Side-chain replacements in a nanobody against a DUF3151 domain-containing protein

The target was a bacterial DUF3151 domain-containing protein: MAKDPSDVSAPDQENAGEGVVLADSSVISALSAQGREHFNDVAKDHLNSPLVWALLAEGALLTGSESSDMAAYSYASTGVFLGRQLLEEAGWEPGDTLLWQHLPNQGLIRAMRARAQAARRLGAEEESTQLWADLEELCPDLPQ

The starting nanobody, numbered sequentially like the target, was: EVQLVESGGGLVQAGGSLRLSCVASGITLSKFGVAWYRQPPGNERDWVATIESDDTKYADSVKGRFTVSRDNAKNTLYLQMNSLEPEDTATYYCWDELPNIWGQGTLVTVSS

A model of the two together, with the target as the first chain:
Amino acid sequence: MAKDPSDVSAPDQENAGEGVVLADSSVISALSAQGREHFNDVAKDHLNSPLVWALLAEGALLTGSESSDMAAYSYASTGVFLGRQLLEEAGWEPGDTLLWQHLPNQGLIRAMRARAQAARRLGAEEESTQLWADLEELCPDLPQ
Amino acid sequence: EVQLVESGGGLVQAGGSLRLSCVASGITLSKFGVAWYRQPPGNERDWVATIESDDTKYADSVKGRFTVSRDNAKNTLYLQMNSLEPEDTATYYCWDELPNIWGQGTLVTVSS
């Protein structure tokens, strides 16, 4: 199977540490430069970004109502779905890590964490426990 | 390499002042949200102050005594701490919300 032409010009992942790096970098720069008040304007151009949905999920969790926790679960699940597609495109295989230090990876990692948190609040204990276990194995350098 | 590096901690007597700095490298400090947190010995990490774009917010325990600011040309976040109290003793951490990165911390000890 032929490599994605964009991979030919990408920096070697060995220079940034071990593991795969997801294609979720442009939204970080855009949001950082624009600020939170411009989130919607930036997000409209990055709807396939796991980070966009992770940020929405985290925001909904801060509200703390059952309806906002349901929204957080939905947003986070969207982010996880999109992030898994990026994992496949990056050539991730079971046993590979997805390190936090590679900043484009944070969107999927945050979405998984937000989904686990929302699931716990909603009483889906087994799903929450499994998601935390998956996250710990996937992202050993997660802060805290 | 992306990192946040805090400095300016040390030993100071109660009533004194310190200015903490947090220099970012490998990224530009975001307008999304940057903050100071602190972790007193043996305790959990507590929020201290935040800048989002140009808006600042403070924990009640530090209002009127601490001022957070940033210098975008130097890619640096500051915390001016005045009228320090022994209860302010903690390791102070710089945090950038996006990308979510913590600094290594700088210790502030306020003696009575």
């Amino acid at each position: 199977m032929a490599k994605d032409p964009s991979d030919v010009s990408a920096p070697d992942q060995e220079n940034a540490g071990e593991g795969v790096v997801l294609a979720d970098s442009s939204v970080i720069s855009a949001l950082s430069a624009q600020g939170r008040e411009h989130f919607n304007d930036v997000a409209k151009d990055h709807l396939n970004s796991p980070l966009v949905w992770a940020l929405l999920a985290e925001g909904a969790l801060l509200t703390g109502s059952e309806s906002s926790d349901m929204a957080a679960y939905s947003y986070a699940s969207t982010g996880v779905f999109l992030g898994r597609q990026l994992l496949e495109e990056a050539g991730w295989e079971p046993g590979d890590t997805l390190l936090w230090q590679h900043l484009p990876n944070q969107g999927l990692i945050r979405a998984m964490r937000a989904r686990a948190q929302a699931a716990r609040r909603l009483g889906a204990e087994e799903e929450s426990t499994q998601l935390w276990a998956d996250l710990e194995e996937l992202c050993p350098d997660l802060p805290q | 390499e992306v990192q946040l590096v805090e400095s300016g901690g040390g030993l100071v007597q109660a009533g004194g002042s310190l200015r903490l700095s947090c220099v970012a490298s490998g990224i530009t400090l975001s307008k999304f949200g940057v903050a100071w947190y602190r972790q007193p010995p043996g305790n959990e990490r507590d929020w201290v102050a935040t800048i989002e774009s140009d808006d600042t917010k403070y924990a009640d325990s530090v209002k009127g005594r601490f001022t957070v600011s940033r210098d975008n040309a130097k890619n640096t976040l500051y915390l001016q701490m005045n009228s320090l109290e022994p209860e302010d003793t903690a390791t102070y951490y710089c945090w950038d919300e996006l990308p979510n990165i913590w600094g290594q911390g700088t210790l502030v000890t306020v003696s009575s």

Everything said here about structure and binding comes from computed predictions, not measurements.

The first design carried E52Y in CDR2, and predicted affinity fell. Binder E52 had formed a salt bridge with target R36, which neutral tyrosine cannot make. No reliable binding mode emerged, and the starting nanobody remained the parent sequence.

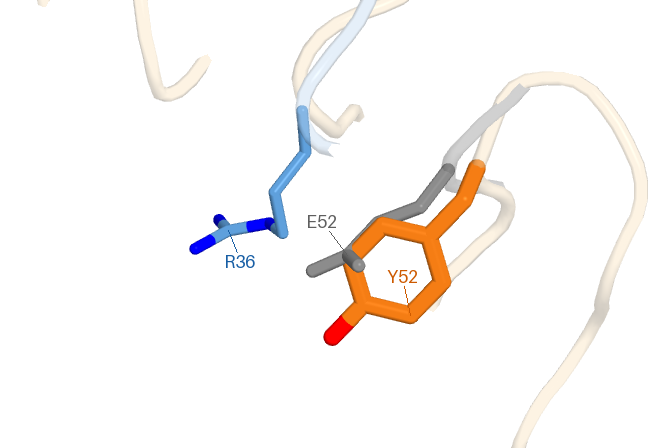
E52Y beside target R36, with the old side chain gray, the new one orange and the target blue. Only one of the repeated predictions is pictured each time, with dashes for its possible hydrogen bonds; a bond that most other predictions lack is treated as absent in the text.

With F32I in CDR1 and E97D in CDR3, the design ranked lower and could not be placed reliably. Binder F32 had rested against target L31, G35, R36, F39 and L55, while binder E97 paired with target R36 and hydrogen-bonded through its backbone to R110. Branched isoleucine may have fitted poorly, or the shorter aspartate may have fallen short of the arginine.

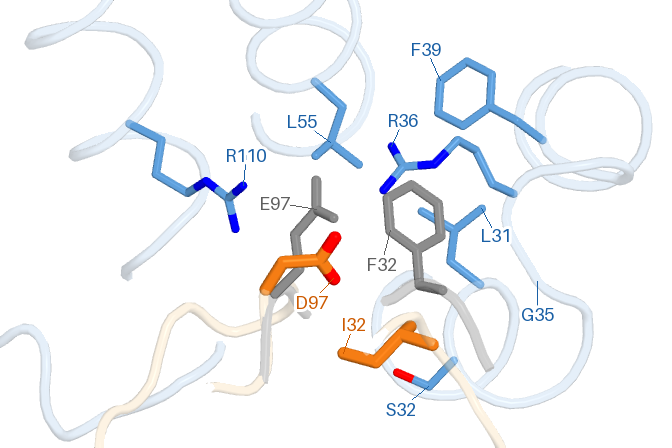
F32I and E97D, overlaid on the parent pose, near target L31, R36, F39 and R110.

Combining F32M, L98M and P99I gave a design predicted to bind worse. In CDR3, L98 had touched target L31, L51 and L55, and P99 target I28 and L103. All the replacements were hydrophobic, yet the pose became uncertain, suggesting that shape or loop rigidity also mattered.

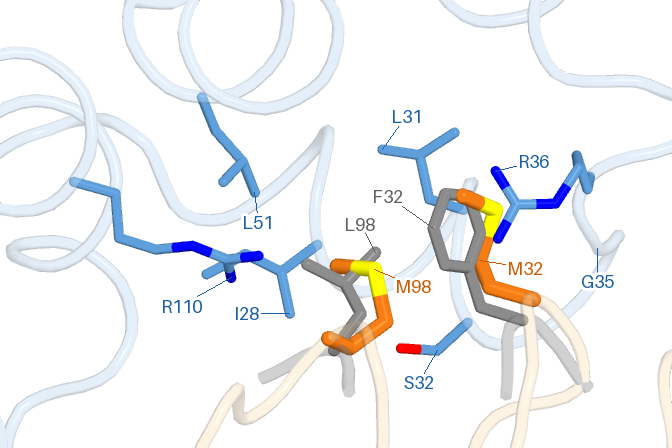
L98M and F32M near target I28, L31, R36 and L51.

E97Y, L98T and P99L together came out behind in the prediction. They removed the charge facing target R36, put a small polar residue against the target's leucines and gave up proline's rigidity. Any of these could explain the lack of a dependable pose.

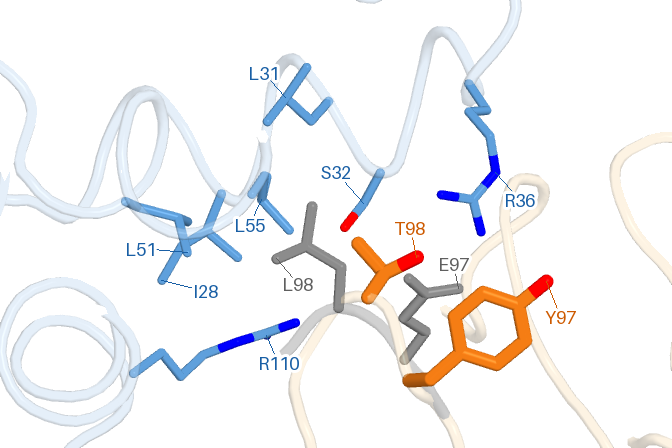
L98T and E97Y, overlaid on the parent pose, near target L31, R36, L51 and L55.

For E52S alone, predicted affinity was lower, again without a settled pose. Like tyrosine, serine removed the salt bridge to target R36, which this parent sequence seemed to need.

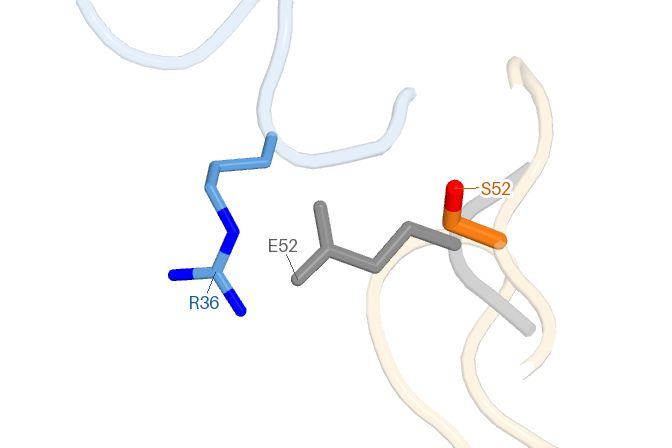
E52S, overlaid on the parent pose, beside target R36.

Predicted affinity rose with S53D and P99Y. Binder S53 had only grazed target G35 and E37, whereas D53 lay along G35, R36 and E37 and hydrogen-bonded to the backbone of the latter two. Carboxylates are good acceptors for backbone NH groups, which may have outweighed the nearby negative charge of target E37. Binder Y99 kept proline's contacts with target I28 and L103, adding a hydrogen bond to S32 and a backbone bond to Q106. Either replacement could have driven the gain, and both entered the parent sequence.

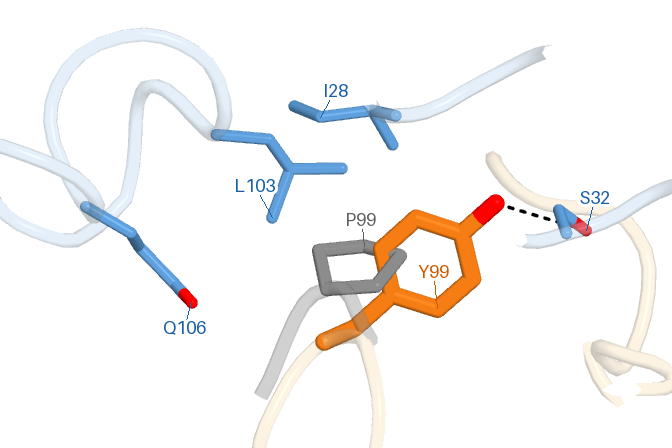
P99Y among target I28, S32, L103 and Q106.

F32L left predicted affinity about level. Leucine stayed against target R36 and L55 and gained a backbone hydrogen bond to R36, perhaps offsetting the ring's lost contacts with L31 and F39. The parent sequence kept F32.

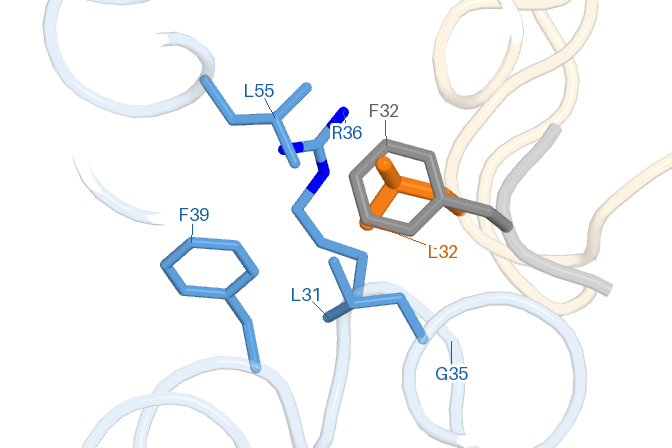
F32L among target L31, G35, R36, F39 and L55.

A design with T28E, F32Q and D53E ranked far lower and had no reliable pose. Binder T28 had only brushed target S32, so the likelier causes were polar glutamine in a largely hydrophobic site, or a carboxylate at 53 extended beyond its backbone partners.

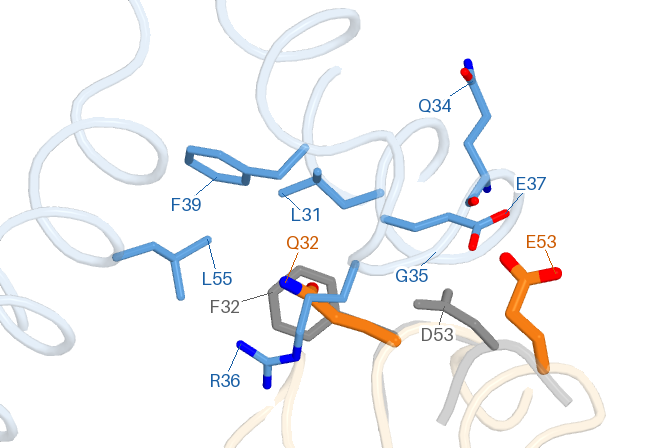
F32Q and D53E, overlaid on the parent pose, near target L31, R36, E37 and F39.

With D54R and Y99Q, predicted affinity fell sharply and the binding mode became uncertain. Binder D54 had made no lasting contact, while Y99 had lain against target I28 and L103. Losing the ring was a plausible cause, although arginine's share could not be separated.

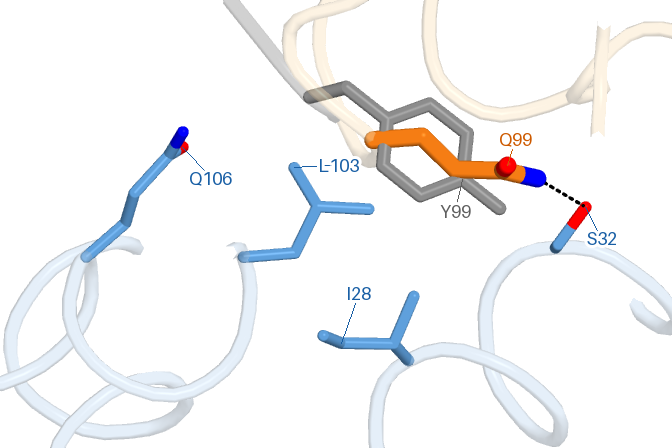
Y99Q near target I28, S32, L103 and Q106.

The design combining E52S, D54R and N100G was predicted to bind far better and became the parent sequence. Binder S52 lost the salt bridge but still touched target R36, and R54 reached target R36 and E37, bringing positive charge toward that glutamate. Where N100 had leaned on target W100, G100 hydrogen-bonded to it through the backbone. Binder K31 traded its backbone bond with target S32 for a bond to the A33 backbone, and framework W47 met target L62. No replacement could be credited alone, but E52S and D54R had both appeared in lower-ranking designs, so context evidently mattered. With D53 now present, the charge at 52 may have become dispensable.

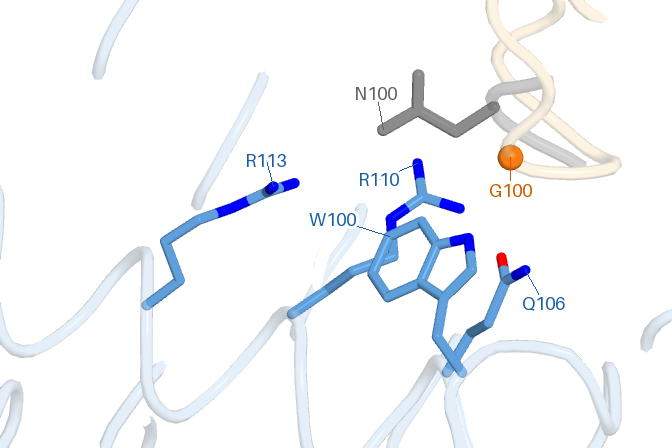
N100G near target W100, Q106, R110 and R113.

D53N, R54D and Y99L came out far behind in the prediction. Binder N53 lost the bonds to the target backbone and only skimmed E37, and D54 had no stable partner. L99 kept the backbone bond to target Q106 but lost tyrosine's contacts with I28, S32 and L103. Both CDR2 and CDR3 thus appeared to loosen.

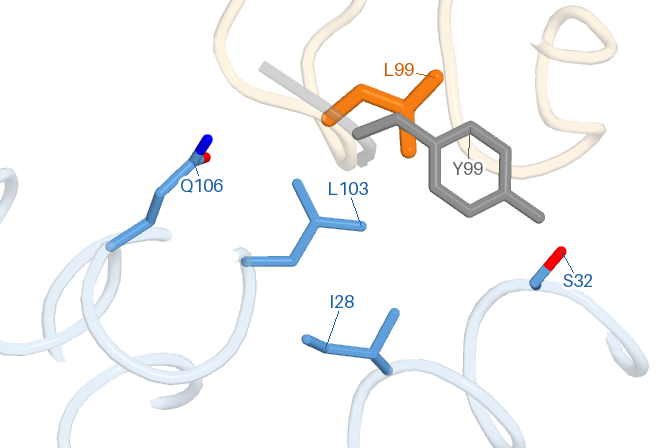
Y99L near target I28, S32, L103 and Q106.

On its own, D53T lowered predicted affinity greatly. Threonine hydrogen-bonded to target E37 but lost aspartate's bonds to the R36 and E37 backbone, and binder K31 let go of target A33, Q34 and G35. Relieving the charge repulsion apparently counted for much less than holding this loop's backbone.

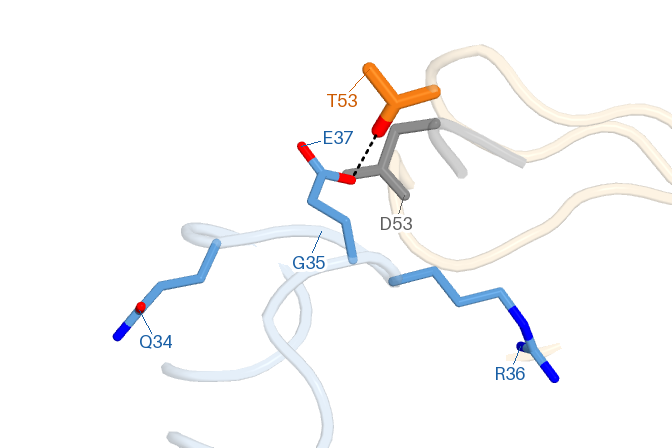
D53T beside target Q34, G35, R36 and E37.

The combination of D53N, Y99L and G100N also ranked far lower. Binder N53 bonded to target E37 as threonine had, L99 made only glancing contacts, and N100 lay against target W100 and R110 without glycine's backbone bond. K31 returned to target S32. The losses at 53 resembled those of D53T, though all three replacements may have contributed.

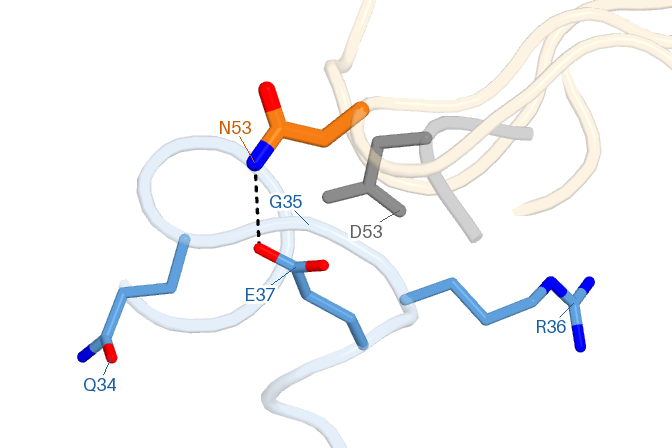
D53N beside target Q34, G35, R36 and E37.

When F32L was made in the current parent sequence, predicted affinity was higher, and the replacement was carried forward. Leucine retained the contacts with target L31, R36 and L55 and the backbone bond to R36, but lost F39. Binder Y99 also lost target I28 and S32. These contacts did not explain the gain, but the earlier even result suggested that leucine's value depended on the surrounding sequence.

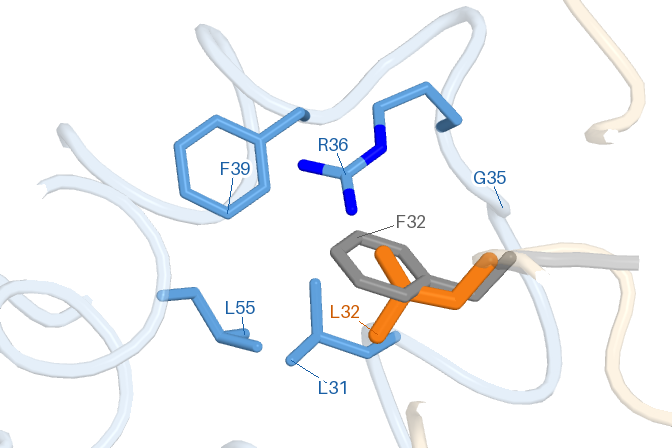
F32L among target L31, G35, R36, F39 and L55.

With L98I, the design was predicted to bind far worse. Binder L98 had touched target I28, L31 and S32, while isoleucine kept only L31. The two are isomers, so branching closer to the backbone probably spoiled the fit.

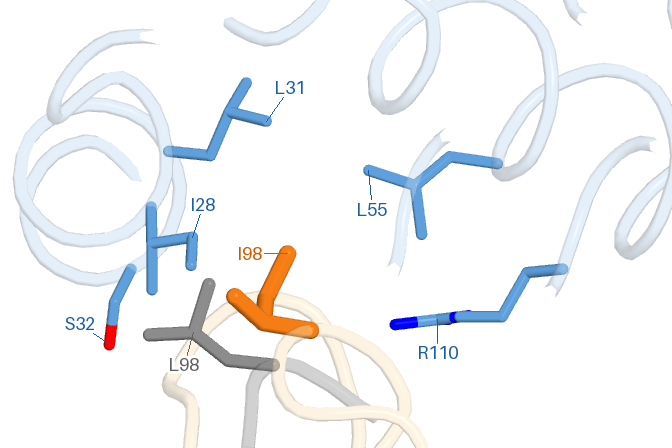
L98I near target I28, L31, S32, L55 and R110.

Predicted affinity fell steeply with L32A, W95R and Y99D, and no trustworthy pose remained. Alanine removed most of the side chain facing target L31 and L55. Charged residues replaced binder W95, which had rested on target W100, and Y99, which had rested on target L103. Each plausibly cost hydrophobic contact.

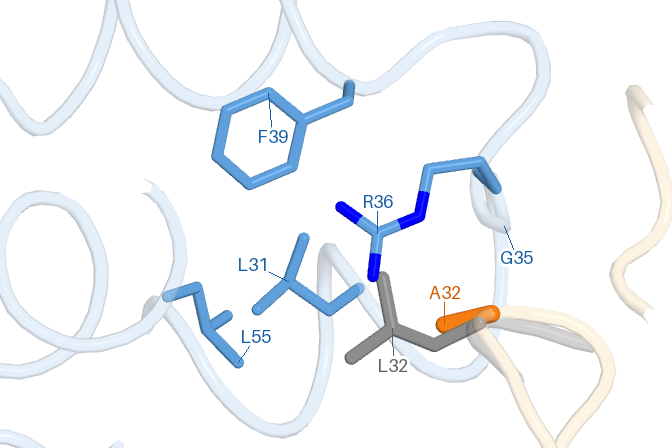
L32A, overlaid on the parent pose, near target L31, R36, F39 and L55.

The best design carried F32L, E52S, S53D, D54R, P99Y and N100G. It ranked far higher than the starting nanobody and had a confidently predicted interface: EVQLVESGGGLVQAGGSLRLSCVASGITLSKLGVAWYRQPPGNERDWVATISDRDTKYADSVKGRFTVSRDNAKNTLYLQMNSLEPEDTATYYCWDELYGIWGQGTLVTVSS

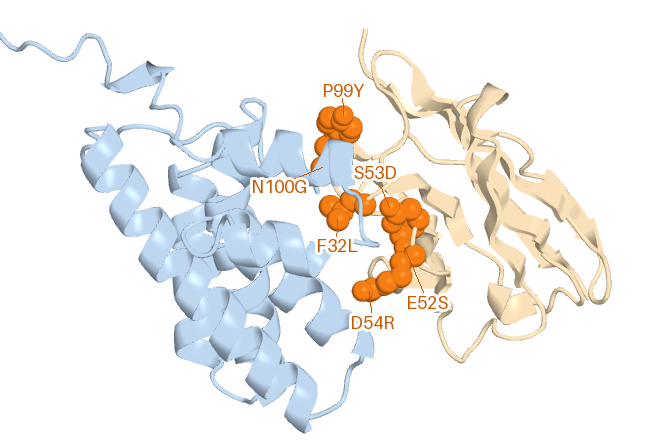
The final complex, with the target pale blue, the binder pale orange and side chains that differ from the start as orange spheres.

The predictions favored a binder that held the target's G35–E37 loop and covered the hydrophobic surface nearby. At the loop, they favored aspartate at binder position 53 to bond with the backbone, and E97 to pair with target R36. On the hydrophobic surface, they favored leucine at 32 against target L31 and L55, leucine at 98 against target I28 and L31, and tyrosine at 99 against target L103. Binder S52, R54 and G100 were supported only as a group. Binder W95, W47 and W102 met target W100, L62 and P143, respectively, and binder E44 paired with target R120, but none was tested alone.

The clearest things to avoid were threonine at binder position 53 and isoleucine at 98, each of which sharply lowered predicted affinity by itself. Removing the charge at 52 was also unfavorable in the starting sequence. Designs with asparagine or glutamate at 53, alanine or glutamine at 32, or leucine, glutamine or aspartate at 99 all ranked lower, though always with other replacements present.